# Nanobody mutations at the surface of an ETS domain protein

The target is an ETS domain-containing protein from Protostomia, possibly just one domain of it: GSGPIQLWQFLLELLMDATCQNFICWTGDGWEFKLTDPDEVAKKWGARKNKPKMNYEKLSRGLRYYYDKNIIHKTSGKRYVYRFVCDMEGLLGGCTPGRLFQIYGLTPQSDKEGGEM

The starting binder is a nanobody: EVQLVESGGGLVQAGGSLRLSCAASGRTDDIFFTGWFRQAPGKERTFVARIMSITGSTYYADSVKGRFTISRDNAKNTVYLQMNSLKPEDTAIYYCAALLIRPGLKESEYWGQGTQVTVSS

A model of the two together, with the target as the first chain:
């Protein structure tokens, strides 16, 4: 239903949608991602949460909450770059990554297959 | 745990329309996407359509593009498949499936019982 919307789930949905590559994308290093347009990501998050004053500063505080939970960590030394550190294969459950990405139209994980999309 | 109940199947003539419903109950907050699959007699189950839970992004198999529309009603925890311009080759058991995503989740795929759609010429 319309239960609590988690920021990490929202970000993952954007990352699995090829039309969102201009403001959020996988970097190609495992589960690392970059907010290439962090203001646009924050705007979309704010719209989804009915918080029109949402901005990257507030969103980034939400991401820092995940560090102790071992869901997302910040990549040191790189602006706007983060990494899912939880078990992504376990998060995707009984579906193999290949079947999930090929059949369901999700953006493939970029484990060095190249970004010619 | 999530439970999925399909409804809306039946017998329809070619060119007709049907709307399938998939009502979800239980731990629905963890659903990452909901999809429709179908299995024709003697064939493997194949993908039809899916909708992402948060963004609402949709994706369709080539064989149904332009004829089928997947949608949802979050208030009712229900996903719909509107099937237009039906053809005899659309005859199948249609299954609703949900993929859940959460740290530590042991079971991620949940399936309904299926609903029969029969398209006569």

The target site spans an N-terminal loop, a helix running through Trp8, Glu13 and Met16, the stretch around Phe84 and Asp87, and a C-terminal region including Leu100 and Tyr104. Both chains are numbered sequentially, without an antibody numbering scheme.

Every structure and binding outcome here comes from computation, not experiment. Each mutant is built on the running best and compared with it. Initially that is the starting nanobody, which has no reliable modelled pose.

## Across the binder's CDR loops

Changing Phe33 to His in CDR1 and Ser57 to Tyr in CDR2 gives a mutant that ranks lower. Neither design docks convincingly, so contacts cannot explain the difference.

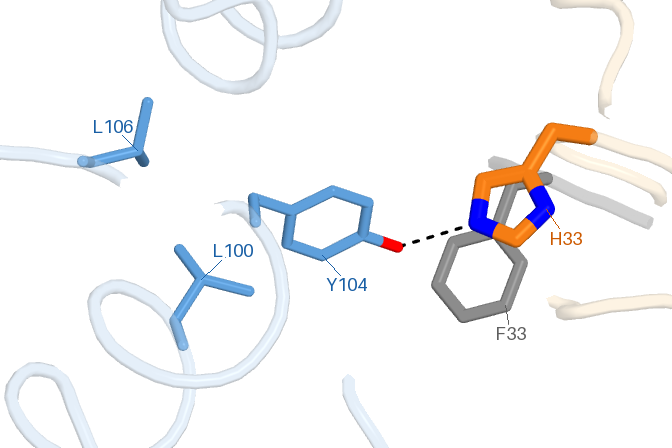
Phe33 to His beside target Leu100, Tyr104 and Leu106, with the old side chain gray, the new one orange and target residues blue. Each close-up shows one of several predicted models, with close polar atoms joined by dashes; the description keeps to bonds found in a majority of the models.

With Asp29 to Glu in CDR1 and Ile101 to Phe in CDR3, predicted affinity is lower. Both side chains grow while keeping their general character, but the pose remains too uncertain to interpret.

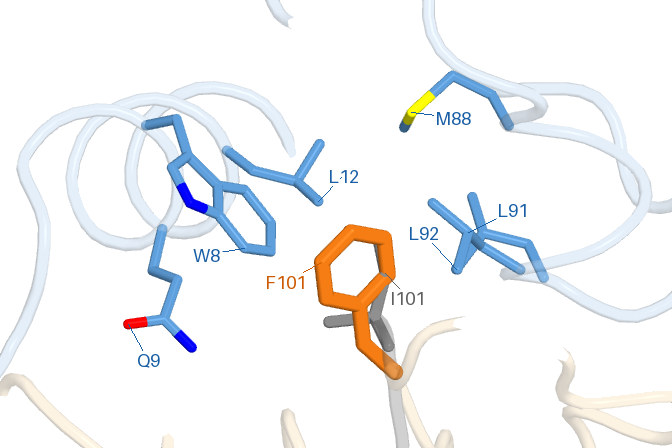
Ile101 to Phe with target Trp8, Leu12 and Met88.

Lys106 to Arg, in CDR3, ranks about the same. The positive charge is preserved, and the arginine finds no lasting partner on the target.

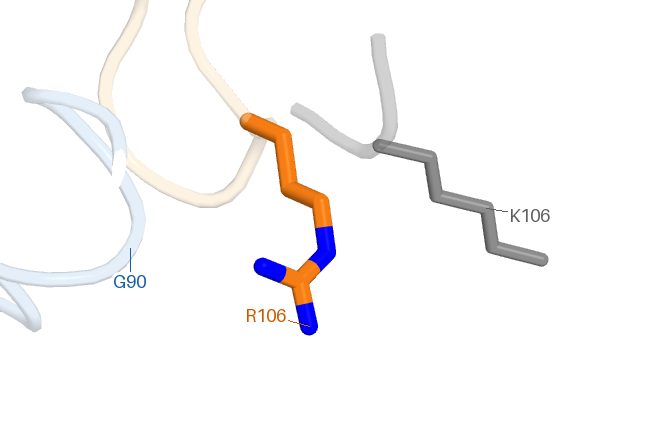
Lys106 to Arg near target Gly90.

Tyr59 to Trp in CDR2, paired with Ser108 to Ala in CDR3, ranks worse. Again, no dependable pose offers an explanation.

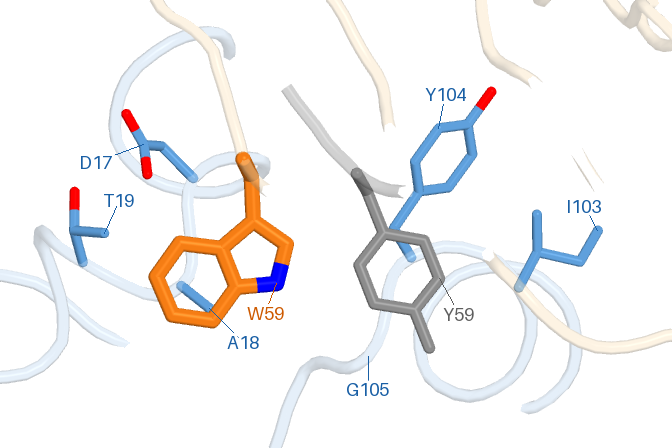
Tyr59 to Trp with target Asp17, Tyr104 and Gly105.

Glu107 to Met, in CDR3, is expected to enhance affinity greatly. A defined pose emerges, with Met107 against target Met88 and Leu100. Burying glutamate's charge among these nonpolar residues would be costly, whereas flexible, hydrophobic methionine probably fits comfortably. This mutant becomes the running best.

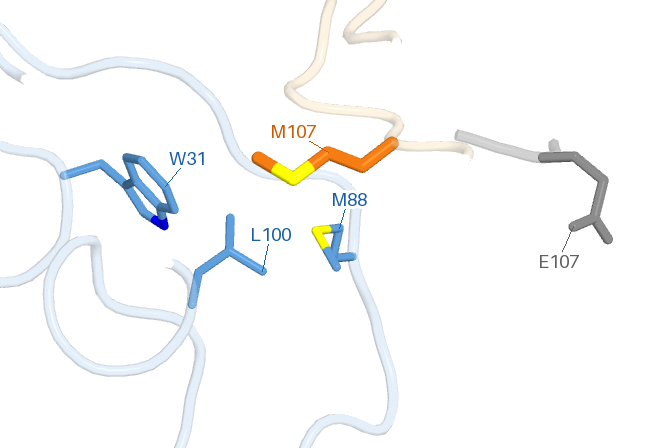
Glu107 to Met with target Trp31, Met88 and Leu100, the old binder overlaid on the new pose.

## Around the target's Trp8 helix and Asp87

Asp29 to Ser together with Ile101 to Phe ranks far lower. In the running best, Asp29 hydrogen-bonds to the side chain and backbone of target Ser2, while Ile101 rests on target Trp8 and Leu12. The mutant has no reliable pose. A rigid ring may fit poorly at 101, but the two mutations cannot be separated here.

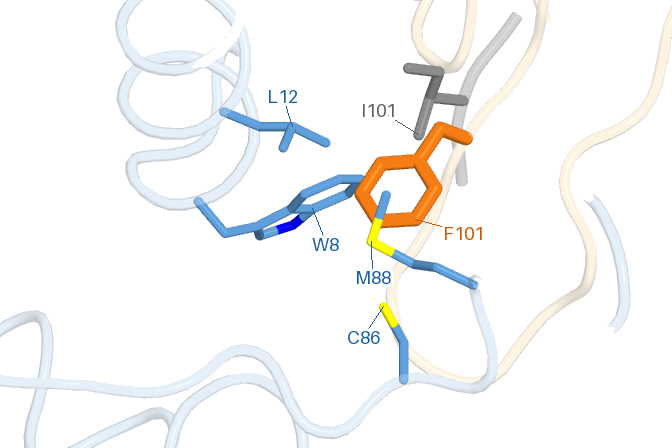
Ile101 to Phe among target Trp8, Leu12, Cys86 and Met88.

Lys106 to Arg returns alongside Glu109 to Thr, also in CDR3, and the pair ranks higher. Arg106 retains lysine's packing and salt bridge with target Asp87. Where Glu109 lay against target Tyr104, Thr109 hydrogen-bonds to it. Binder Phe47 also gains contact with Tyr104, and binder Tyr59 with target Gly105. These additions may explain the improvement, though neither mutation is isolated on this background. Both join the running best.

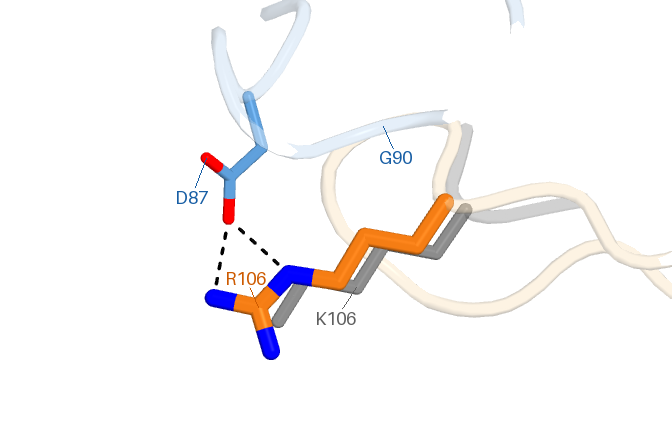
Lys106 to Arg beside target Asp87 and Gly90.

Predicted affinity is much lower for Phe32 to Lys in CDR1 combined with Tyr59 to Ser. Phe32 had covered target Leu12, Glu13 and Met16, and Tyr59 had touched target Gly105, Leu106 and Thr107. Removing both rings plausibly sacrifices too much packing, and the pose becomes uncertain.

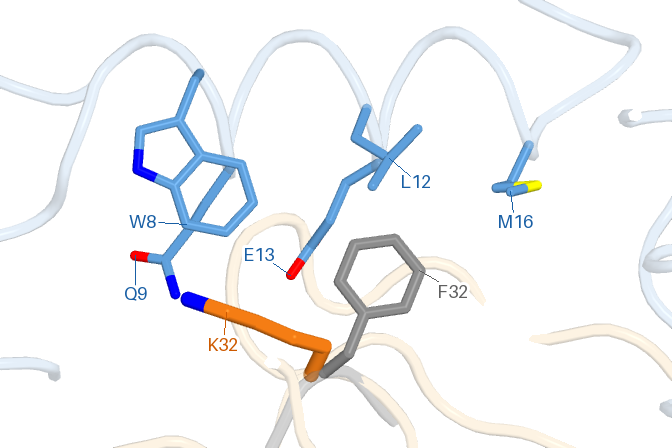
Phe32 to Lys with target Leu12, Glu13 and Met16, the mutant overlaid on the earlier pose.

The combination of Ile54 to His in CDR2 and Gly104 to Lys in CDR3 ranks far worse. Ile54 had nestled among target Ile5, Gln9, Phe10, Glu13 and Arg48, its backbone hydrogen-bonding to the last two. Gly104 had shared a backbone-to-backbone hydrogen bond with target Asp87. Disturbing either site could explain why no clear pose survives.

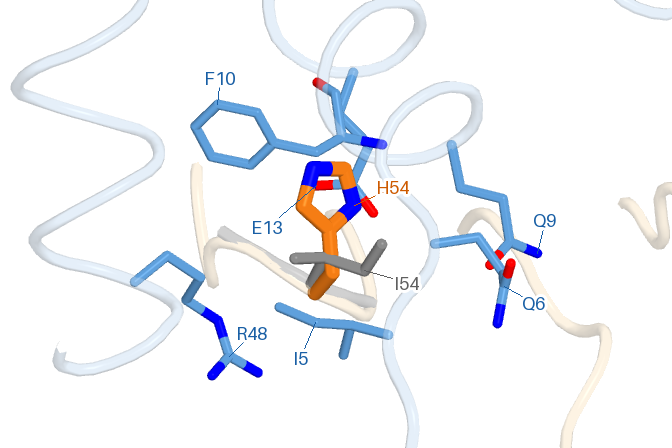
Ile54 to His with target Ile5, Phe10, Glu13 and Arg48, the mutant overlaid on the earlier pose.

Gly104 to Arg alone is expected to reduce affinity sharply. Although a positive charge near target Asp87 looks attractive, the model loses its defined pose. The backbone hydrogen bond there probably depends on glycine's small size or conformational freedom, which would also account for the lysine mutant.

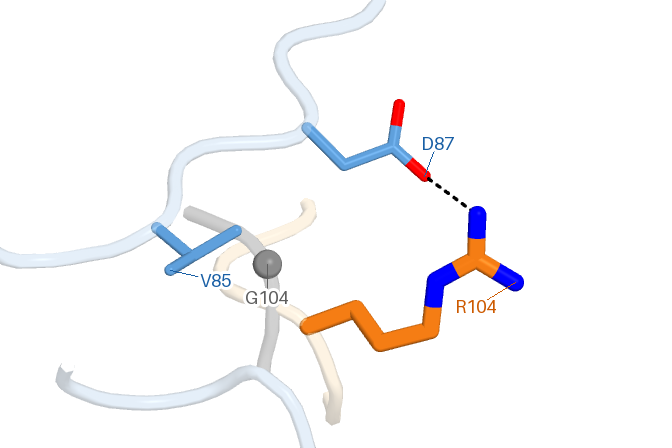
Gly104 to Arg near target Val85 and Asp87.

Met52 to Asn, in CDR2, ranks much lower. Methionine had lain against target Glu13 and Met16, and without it the docking is unreliable. Short, polar asparagine probably cannot cover the same surface.

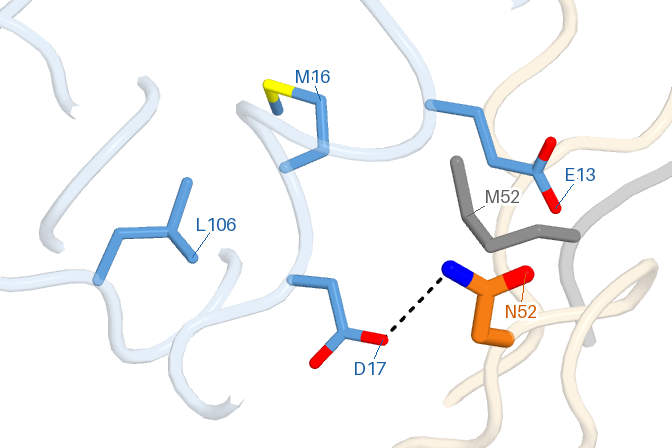
Met52 to Asn with target Glu13, Met16 and Asp17.

## The target's hydrophobic patches

For Phe33 to Leu with Leu105 to Val in CDR3, predicted affinity is far lower. Phe33 had contacted target Tyr104 and Leu106, while Leu105 reached target Trp31, Phe84 and Cys86. Both replacements are hydrophobic but smaller, so either might leave a gap, and the mutant has no settled pose.

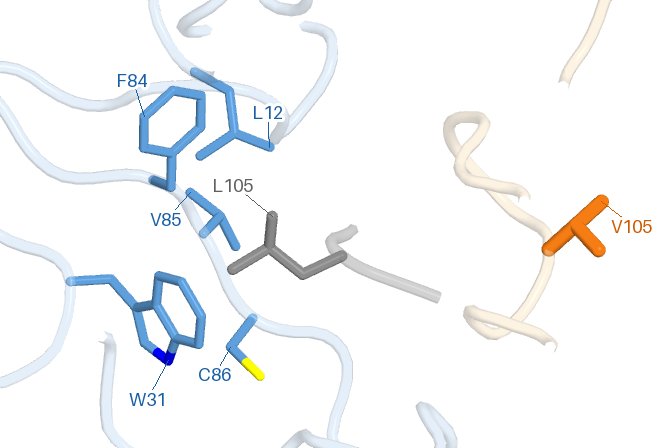
Leu105 to Val with target Trp31, Phe84 and Cys86, the mutant overlaid on the earlier pose.

A mutant carrying Phe32 to Tyr and Met107 to Tyr ranks far worse. Phe32 had sat on target Leu12, Glu13 and Met16, and Met107 now lay among target Trp31, Leu92 and Leu100. No dependable pose remains. An added hydroxyl at 32 or a stiff ring at 107 could be responsible.

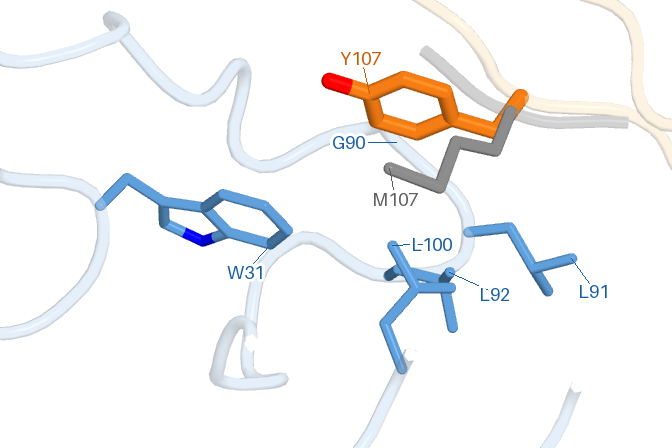
Met107 to Tyr with target Trp31, Leu92 and Leu100, the mutant overlaid on the earlier pose.

Phe33 to Leu, this time with Met52 to Tyr, is expected to enhance affinity. Tyr52 keeps methionine's contacts with target Glu13 and Met16, extends to Asp17 and hydrogen-bonds to the Met16 backbone. Leu33 holds target Leu106 but gives up Tyr104, and binder Tyr59 leaves target Gly105. Tyrosine's broad ring and hydroxyl may outweigh those losses, and both mutations enter the running best. That leucine is tolerated here casts suspicion on Val105 in the earlier pairing.

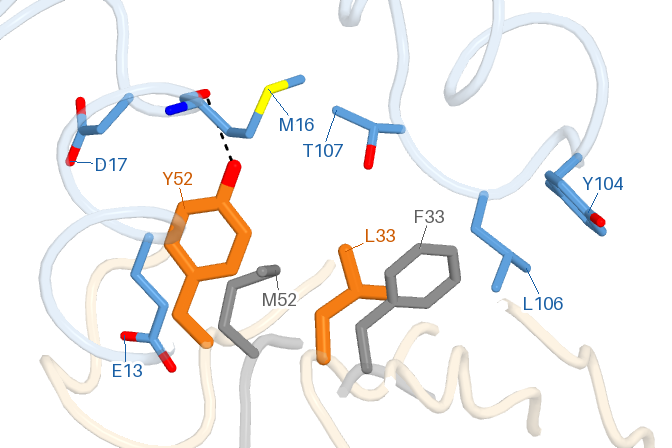
Met52 to Tyr and Phe33 to Leu with target Glu13, Met16, Asp17 and Leu106.

## CDR2 and the neighbouring loops

Tyr59 to Val plus Ala97 to Thr, at the base of CDR3, ranks lower. Tyr59 had only grazed target Ser110, Val59 makes no persistent contact, and position 97 has none in either design. However, binder Tyr52 loses its hydrogen bond to the target's Met16 backbone, suggesting an indirect effect.

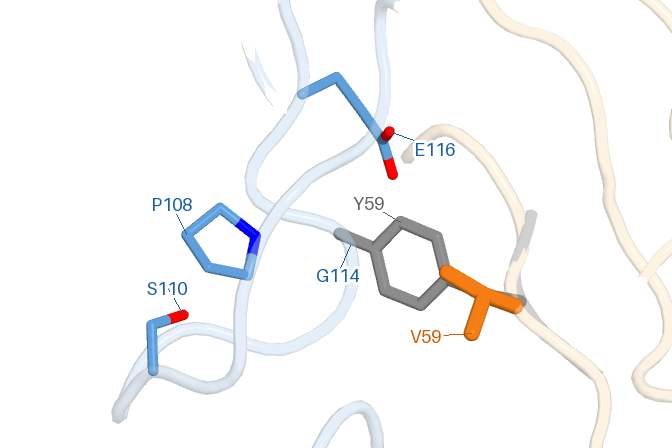
Tyr59 to Val near target Pro108 and Ser110.

Predicted affinity is higher with Asp29 to Ser and, in CDR2, Ser53 to Arg. Arg53 preserves serine's backbone hydrogen bond to target Glu13, adds a hydrogen bond to Gln9, and lies along Ser2 while bonding to its backbone. Position 29 trades its bond to that backbone for one from its own backbone to target Gln9. Arginine's reach plausibly helps, though credit belongs to the pair, which updates the running best. Ser29 is tolerated here, making Phe101 the likelier problem in their earlier combination.

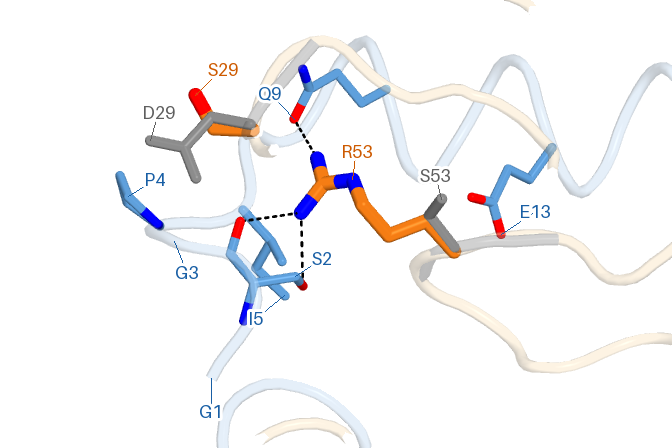
Ser53 to Arg and Asp29 to Ser with target Ser2, Gln9 and Glu13.

Within CDR3, Arg102 to Ile with Met107 to Pro ranks much worse. The pose shifts: position 102 goes from brushing target Trp8 to brushing Leu91, and position 107 leaves Leu100 for Leu91, Leu92 and Gly93. Binder Ile101 gains target Leu91, but Gly104 loses its bond to target Asp87, and Leu105 leaves target Trp31 and Phe84. Proline may distort the loop, although Ile102 could contribute.

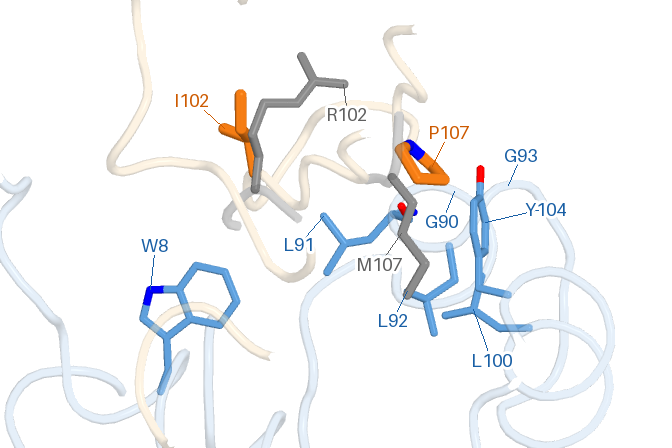
Met107 to Pro and Arg102 to Ile with target Trp8, Leu91, Leu92 and Leu100.

Phe32 to Val combined with Tyr52 to Pro is expected to reduce affinity greatly. Both rings had covered target Glu13 and Met16, with Phe32 also touching Leu12 and Tyr52 hydrogen-bonding to Glu113 and the Met16 backbone. The smaller replacements probably leave this surface uncovered, and the pose is no longer reliable.

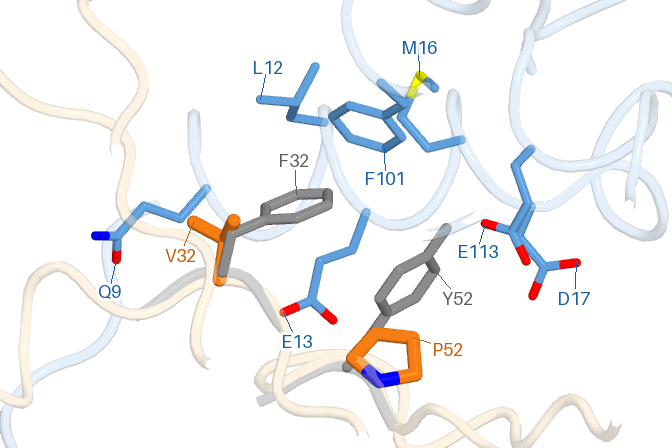
Tyr52 to Pro and Phe32 to Val with target Leu12, Glu13, Met16 and Glu113, the mutant overlaid on the earlier pose.

## What this target wants from a binder

The overall best design carries Ser29, Leu33, Tyr52, Arg53, Arg106, Met107 and Thr109. It ranks far higher than the start and has a confidently modelled interface: EVQLVESGGGLVQAGGSLRLSCAASGRTSDIFLTGWFRQAPGKERTFVARIYRITGSTYYADSVKGRFTISRDNAKNTVYLQMNSLKPEDTAIYYCAALLIRPGLRMSTYWGQGTQVTVSS

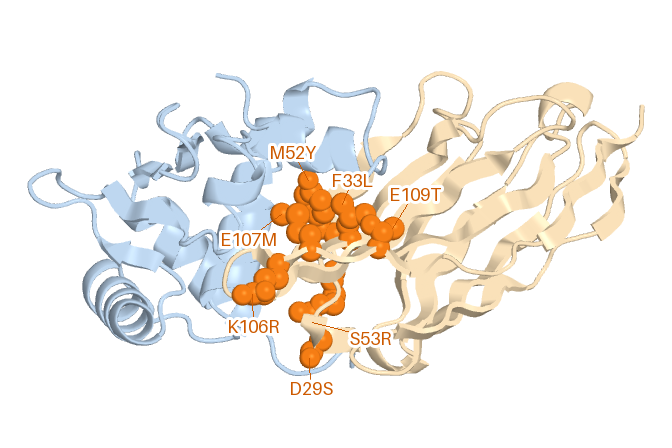
The final complex, with the target pale blue, the binder pale orange and side chains that differ from the start as orange spheres.

In CDR3, the predictions favor a flexible hydrophobic residue at 107 against target Leu100, the clearest gain from a single mutation. They also favor retaining Gly104 and a positive charge at 106 beside target Asp87, Leu105 against Trp31, Phe84 and Cys86, and Ile101 against Trp8 and Leu12.

Along the target's Glu13 helix, the favored binder offers Phe32 and Tyr52 for broad packing, Ile54 against target Ile5 and Phe10, and Arg53 for hydrogen bonds to target Ser2 and Gln9. Binder Arg50 adds a salt bridge to target Glu113, though it was never varied.

The predictions argue most directly against glutamate at 107, a long side chain at 104 and a short polar one at 52. With less certainty, because these mutations came in pairs, they discourage replacing Phe32 or Ile54, shortening Leu105, and placing phenylalanine at 101, proline at 52, or tyrosine or proline at 107.